# Designing a nanobody against a BrnT family toxin

The binder covers a surface of a bacterial BrnT family toxin where strands meet a short helix and the loop that follows it. Hydrophobic side chains lie there alongside charged groups and exposed backbone.

Target sequence: MVKQHWIDHAIFKWDEAKAESNRRKHGVGFEQAVSAFDDPCALVRYDAAHSQEEDRFHLLGMVGTTLVLLVVFTEQDVIRIISARKATRQEVRYYERHR

Starting nanobody (VHH): QVQLVESGGGLVQAGGSLRLSCAASGAGVALGAVTWFRQAPGKEREFVAAVNVILGRTTYLPSVKGRFTISRDNAKNTVYLQMSSLKPEDTAVYYCGGGDRLGIDVNGDYDYWGQGTQVTVSS

Co-folded model of the target and the binder:
């Protein structure tokens, strides 16, 4: 059976200066953070505290088989990555409970 | 807690069109996937169409592919099911389900469900 393929893939963008700062601070590349969006078990939350000028979201998602990231992003026409870091131990436990 | 409300159902002649809406509300609303199911009298609930509301990825039941289109309006926290070329066998109660995981679940393992909207297609 031939799977129907969507042509309109999600587009990811970011500020390169923020990506460099994030890599220094957290040891996580934004290219790595994009991979977390392919995790079907990734959890999405609205960040009400930081959604005053634009809506912000958190993604808690796995990269590969062992690394869970917390990714902060906005979504309008494209997904704009704001920051990414390794999940805390509590966040990993939360992710595993809802897997 | 997220609440889902379906609307847009009704009676339509074969070959006609309807647009269903699944509106999401509640504190901290963010859904990863929204899925439409339908259930006709005496039949099992059936997957119809789904969308990953963050990435826009979609999946369709083969028998509705090309006739139904699922879409999203994130500003309104609403997912639509545009139904065209309707047939009497599309008659069912249509439900939307959703959860905060990005993955589409064709078996309907979701935490949030609407109460359903009736679609009736006459010959």
């Amino acid at each position: 059976m031939v799977k129907q393929h969507w042509i309109d893939h999600a587009i990811f963008k970011w500020d390169e200066a923020k990506a460099e700062s994030n890599r220094r601070k957290h040891g996580v590349g934004f290219e790595q953070a994009v991979s977390a969006f392919d995790d079907p078990c990734a959890l999405v939350r609205y960040d009400a505290a930081h959604s005053q000028e634009e809506d912000r979201f958190h993604l808690l998602g796995m990269v590969g088989t062992t690394l869970v990231l917390l990714v902060v992003f906005t979504e309008q026409d494209v997904i704009r990555i704001i920051s990414a870091r390794k999940a805390t131990r509590q966040e990993v436990r939360y992710y595993e409970r809802h897997r | 807690q997220v609440q889902l409300v379906e609307s847009g159902g009704g009676l339509v002649q074969a070959g006609g069109s309807l647009r269903l809406s699944c509106a999401a509300s509640g504190a901290g609303v963010a859904l990863g996937a929204v899925t439409w199911f339908r259930q006709a009298p005496g039949k099992e609930r059936e997957f119809v169409a789904a969308v990953n509301v963050i990435l826009g990825r979609t999946t369709y039941l083969p028998s509705v592919k090309g006739r139904f289109t699922i879409s999203r309006d994130n500003a309104k926290n609403t997912v639509y099911l545009q139904m065209s070329s309707l047939k009497p066998e599309d008659t069912a109660v249509y439900y939307c389900g959703g959860g905060d995981r990005l993955g589409i679940d064709v078996n309907g393992d979701y935490d949030y469900w609407g109460q359903g909207t009736q679609v009736t297609v006459s010959s």

All structures and binding effects described here come from computation, and none has been measured. Numbering is sequential along each chain, without an antibody scheme. Each step makes replacements in the parent, the best nanobody so far.

## Step 1: A30K and L102M

This pair is expected to enhance affinity and becomes the parent. In CDR1, K30 gives up alanine's contact with target Y46 but forms a salt bridge with target E75. In CDR3, the flexible M102 keeps leucine's packing on target F37, A42, V44 and L59. Binder D100 loses its salt bridge with target R45. Either replacement could account for the gain.

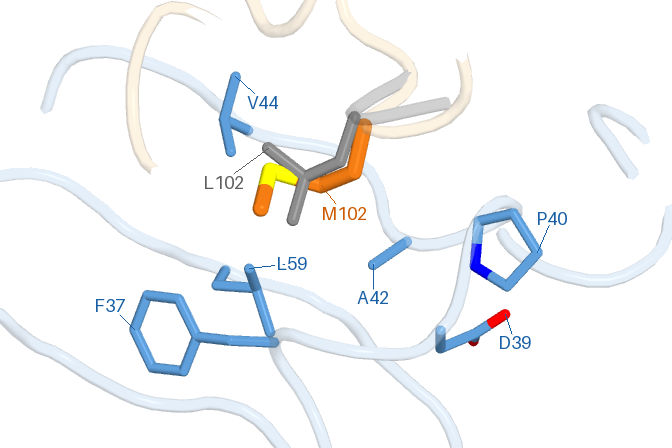
L102M near target F37, A42, V44 and L59, with the old side chain gray, the new one orange and target residues blue. Dashes in these pictures mark polar contacts in a single prediction; the description keeps to bonds found in a majority of the models.

## Step 2: K30N, L31I and G32N

These CDR1 replacements are predicted to be severely damaging, and the parent stands. No reliable complex emerges. Asparagine is probably too short for lysine's bridge to target E75, while positions 31 and 32 only graze target V44 in the parent and may matter more for loop shape.

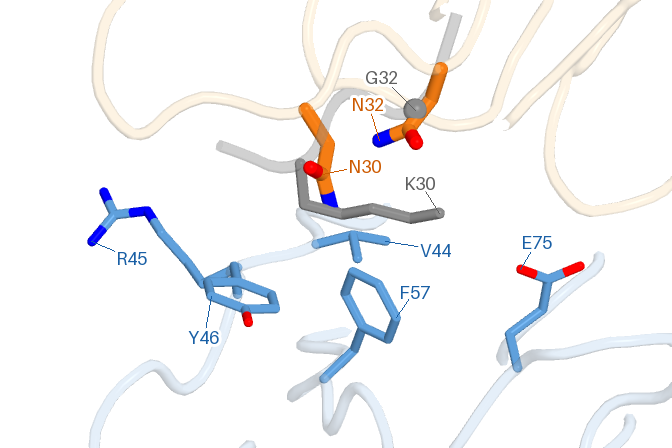
K30N and G32N with target V44, R45, Y46, F57 and E75.

## Step 3: K30A, D100R and R101K

The variant is superior by the score and takes over as parent. A30 trades the bridge to target E75 for renewed packing on target Y46. R100 keeps the backbone hydrogen bond with target V44 and adds a bond to target Y94. K101 leaves target L43, packs on C41 and R99, and bonds to the backbone of H98 and R99. These new links to the toxin's C-terminal region may explain the gain.

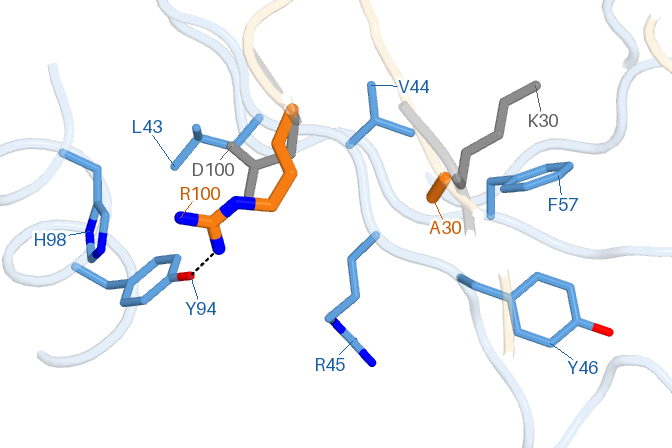
K30A and D100R near target V44, Y46, F57 and Y94.

## Step 4: I54P and M102L

A large reduction in affinity is expected, so neither is kept. In CDR2, I54 packs on target F37, F73 and I79, whereas proline touches V44 and F73. Binder L55 slips off target A10 and F12, and L102 misses target L59. Proline's constrained backbone may reshape the loop over this hydrophobic patch.

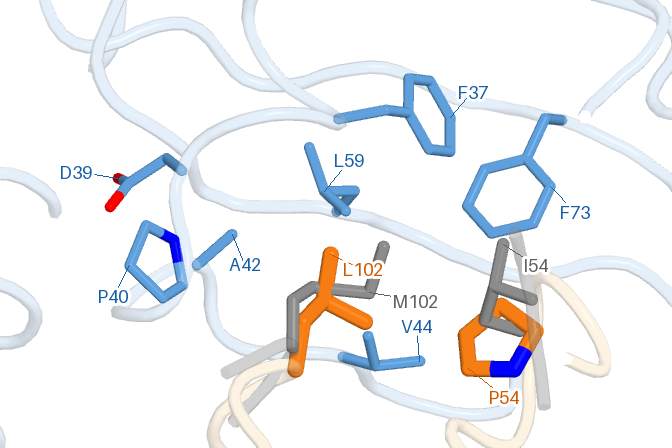
M102L and I54P with target F37, V44, L59 and F73.

## Step 5: V29I and R57F

By the score, this pair is far inferior to the parent, which remains. Position 29 in CDR1 only brushes target Y46 and F57 with either side chain. In CDR2, R57 forms salt bridges with target D8 and D38, but phenylalanine merely rests on target H9. Leaving those acids without a positive partner is the likelier cost.

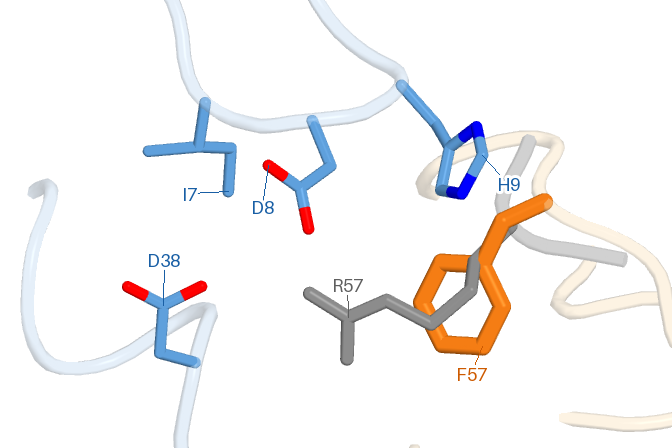
R57F near target D8, H9 and D38.

## Step 6: A30S, M102L and V106P

Prediction marks this set as highly damaging, and it is dropped. The binding position becomes uncertain, so new contacts cannot be assigned. Serine brings a hydroxyl to where alanine packs on target V44 through Y46 and F57. V106 has no consistent target contact, but proline there could distort CDR3.

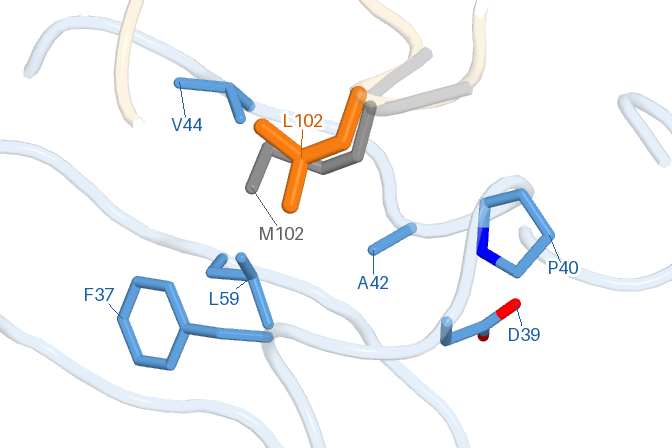
M102L with target F37, A42, V44 and L59.

## Step 7: I54V and K101H

Affinity is expected to fall sharply, leaving the parent in place. Again there is no trustworthy pose. Valine shortens a side chain lying on target F37, F73 and I79, and histidine may lack the reach and steady charge that lysine offers the backbone of target H98 and R99.

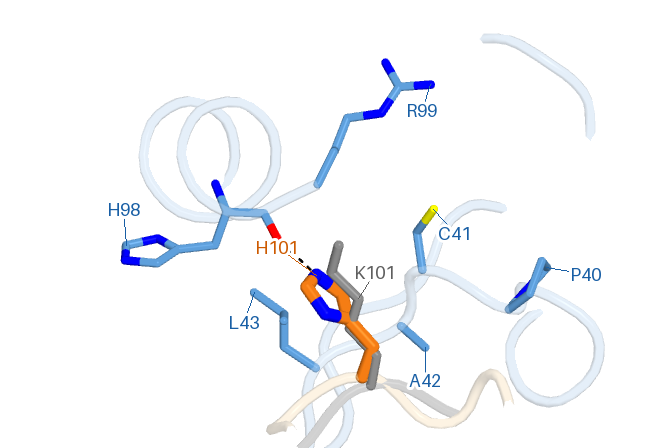
K101H near target C41, H98 and R99.

## Step 8: G28Y and R57K

The variant is much inferior by the score and is discarded. In CDR1, Y28 packs on target Y46 and A48, where glycine hardly makes contact. K57 keeps the bridge to target D8 but loses D38. Arginine's broad guanidinium group may span the acids better, although losing glycine's backbone freedom could also contribute.

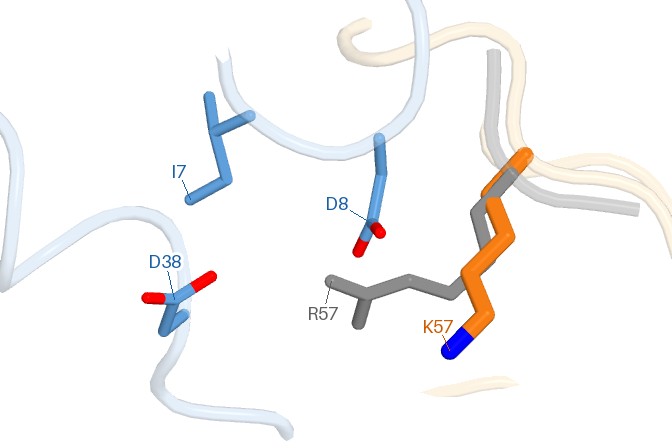
R57K near target D8 and D38.

## Step 9: G28R, A30N and G103I

These replacements are predicted to be very damaging and are not retained. Without a dependable pose, the cause stays open. All enlarge small residues: G28 and A30 lie by target Y46, and G103 in CDR3 makes a backbone hydrogen bond with target P40. Crowding or backbone strain is plausible.

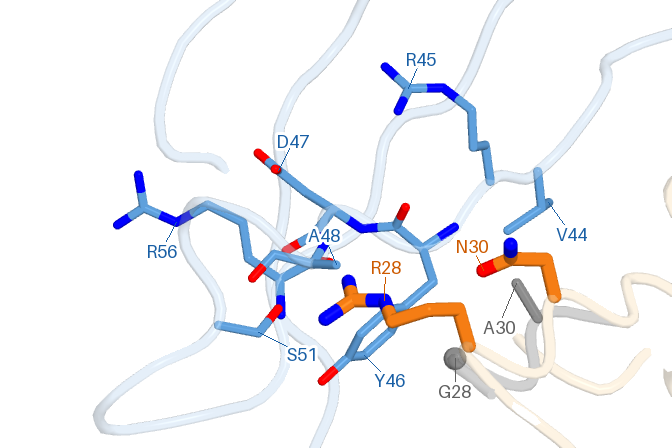
A30N and G28R laid onto the parent's pose, near target V44, R45, Y46 and A48.

## Step 10: R57Q and R100Y

This pair is expected to reduce affinity, and the parent is unchanged. Neutral Q57 touches target H9 and forms neither salt bridge. Y100 keeps the backbone bond with target V44 but loses the bond to Y94. Binder M102 also leaves target F37, so several losses may contribute.

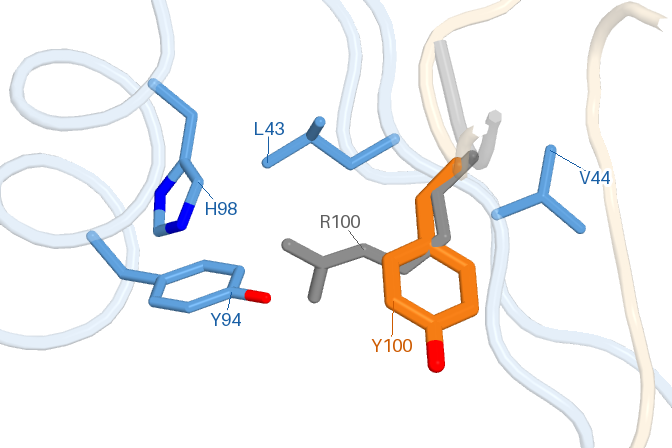
R100Y near target V44 and Y94.

## Step 11: L55I and G103E

The score places this variant far below the parent, which stays. In CDR2, I55 keeps target A10 and F37 and gains a backbone bond with A10, but loses F12. Binder I54 leaves target I79. E103 keeps the backbone bond with target P40 and adds packing there, yet these additions seem not to repay the altered hydrophobic fit or the loss of glycine.

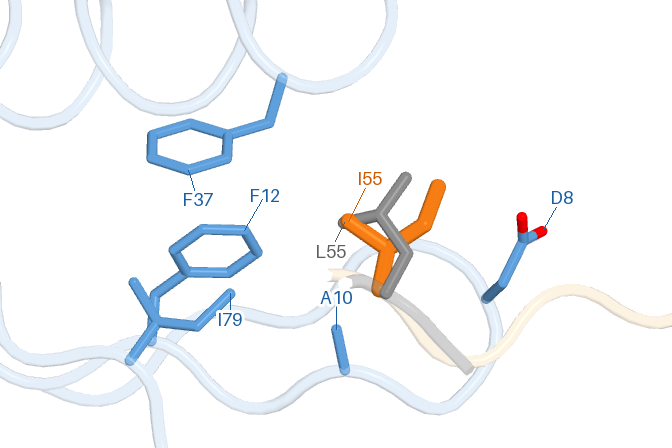
L55I with target A10, F12, F37 and I79.

## Step 12: G28L and A30L

A steep drop in affinity is predicted, so both are set aside. L28 makes no lasting contact, and L30 touches the same target residues as alanine. CDR1 gains contacts with target F57 and E75, while binder I54 loses target F73, L55 loses A10 and R100 loses Y94. The added bulk may shift the whole nanobody.

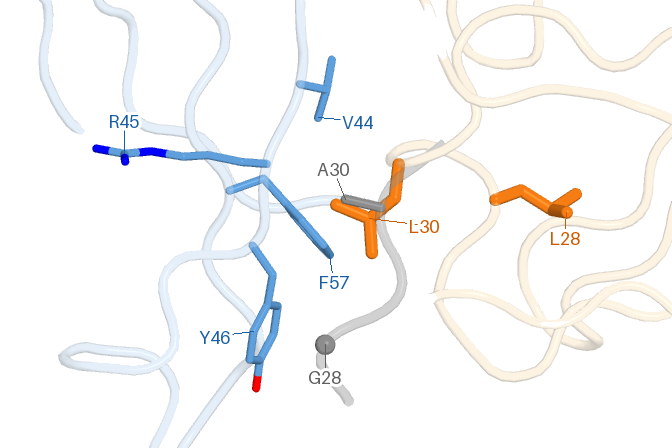
A30L and G28L near target V44, R45, Y46 and F57.

## Step 13: R100N and G103N

The pair is predicted to be strongly damaging and goes no further. Both asparagines preserve the backbone bonds with target V44 and P40. N100 swaps the bond to target Y94 for another to V44, and N103 packs on target P40. However, CDR2 loses target A10, F12 and I79, suggesting that changes in CDR3 can unseat another loop.

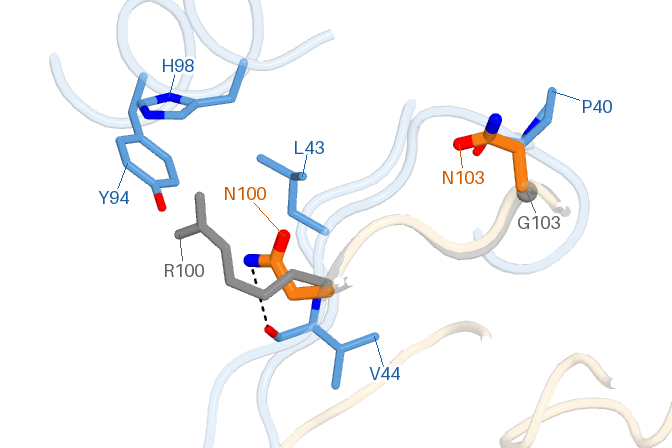
R100N and G103N near target P40, V44 and Y94.

## Step 14: G28P and R57L

This variant is greatly inferior by the score, and the parent holds. P28 packs on target Y46. L57 cannot bridge the acids and instead meets target W6, as do binder L55 and M102. Binder I54 loses target F37 and I79, so the new hydrophobic contacts appear a poor exchange.

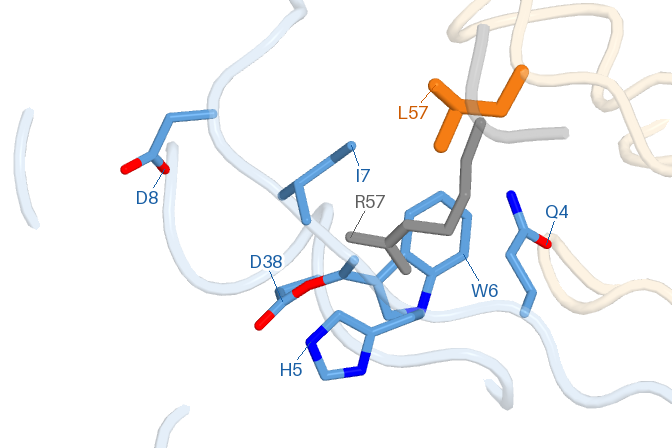
R57L near target W6, D8 and D38.

## Step 15: R57I and M102L

Much weaker affinity is expected, and neither replacement is adopted. L102 reproduces methionine's contacts, whereas I57 scarcely reaches target D8 and forms no salt bridge. The contacts thus point toward position 57, without isolating it.

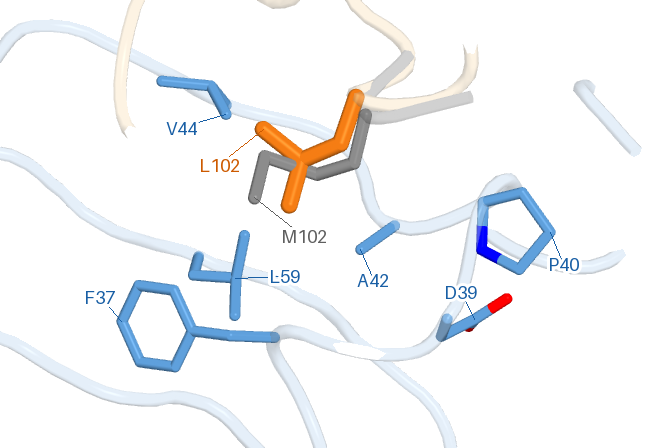
M102L with target F37, A42, V44 and L59.

## Step 16: R57K and K101R

Exchanging these basic residues is predicted to be damaging, so the parent continues. K57 touches target D8 without bridging either acid. R101 keeps target C41 and the backbone bond to H98, but loses R99. Charge is conserved, which suggests that side-chain geometry matters too.

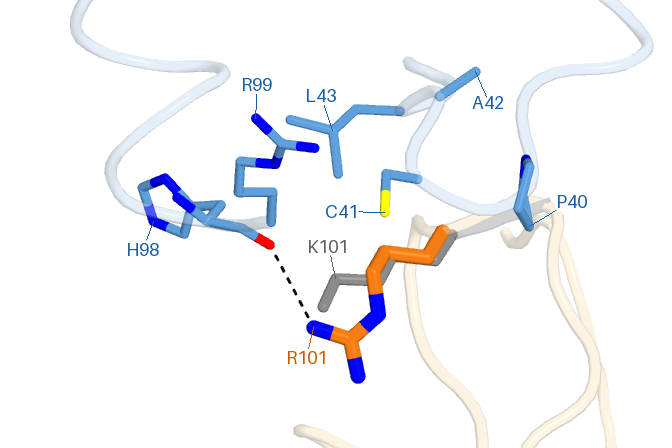
K101R near target C41, H98 and R99.

## Step 17: A33V and R100V

Together these are expected to enhance affinity, and they form the new parent. Position 33 in CDR1 has no persistent target contact before or after. V100 loses the bond to target Y94 but keeps the backbone bond with V44, which gains packing from binder I54 and loses it from A30. The contacts do not explain the improvement, though the β-branched valines might steady the loops.

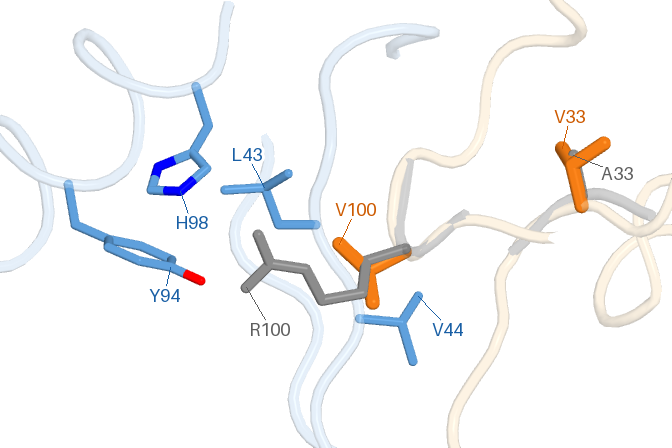
R100V and A33V with target L43, V44, Y94 and H98.

## Step 18: K101R and M102L

The variant is inferior by the score and is not carried forward. R101 keeps the backbone bond to target H98 and adds packing on C41 and L43. However, L102 loses target V44, and binder I54 loses target V44 and I79. Thinner hydrophobic packing may outweigh arginine's additions.

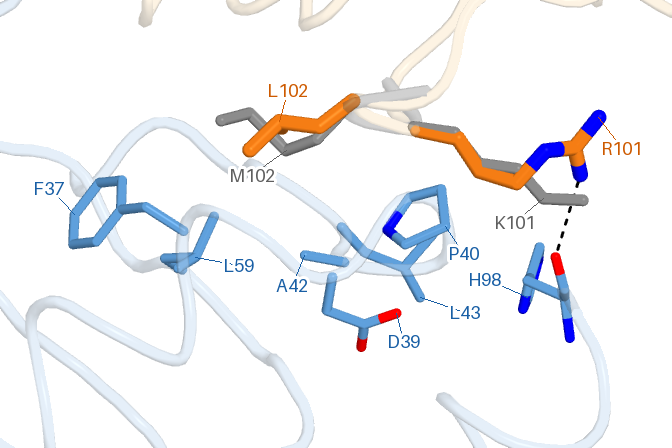
M102L and K101R near target F37, L43, L59 and H98.

## The final design

The best design comes from step 17 and differs from the start by A33V, D100V, R101K and L102M. It is far superior to the start by the score, with a confidently predicted interface.

Final sequence: QVQLVESGGGLVQAGGSLRLSCAASGAGVALGVVTWFRQAPGKEREFVAAVNVILGRTTYLPSVKGRFTISRDNAKNTVYLQMSSLKPEDTAVYYCGGGVKMGIDVNGDYDYWGQGTQVTVSS

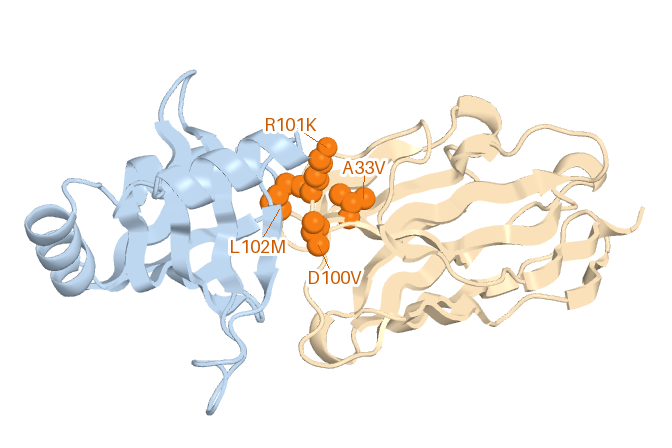
The final complex, with the target pale blue, the binder pale orange and side chains that differ from the start as orange spheres.

## What this target wants from a binder

The predictions favor aliphatic side chains around target F37. Binder I54 covers target F37, V44, F73 and I79, L55 covers I7, A10, F12 and F37, and M102 covers F37, A42, V44 and L59. Every return to leucine at 102 fares worse, though always alongside other replacements.

At the polar edges, the predictions favor binder R57 against target D8 and D38, and K101 by the backbone of target H98. Framework residues R72 and N74 engage target E75.

Binder positions 100, 102 and 103 bond backbone to backbone with target V44, A42 and P40. That bond survives varied side chains at 100, where valine, paired with V33, gives the best design.

The predictions also favor glycine at binder positions 28 and 103, and alanine at 30 against target R45, Y46 and F57, although lysine at 30 appears in one improved design. They discourage replacing these glycines, R57, I54 or L55, even to gain local contacts. Since no replacement is tested alone, each preference remains an inference from combinations.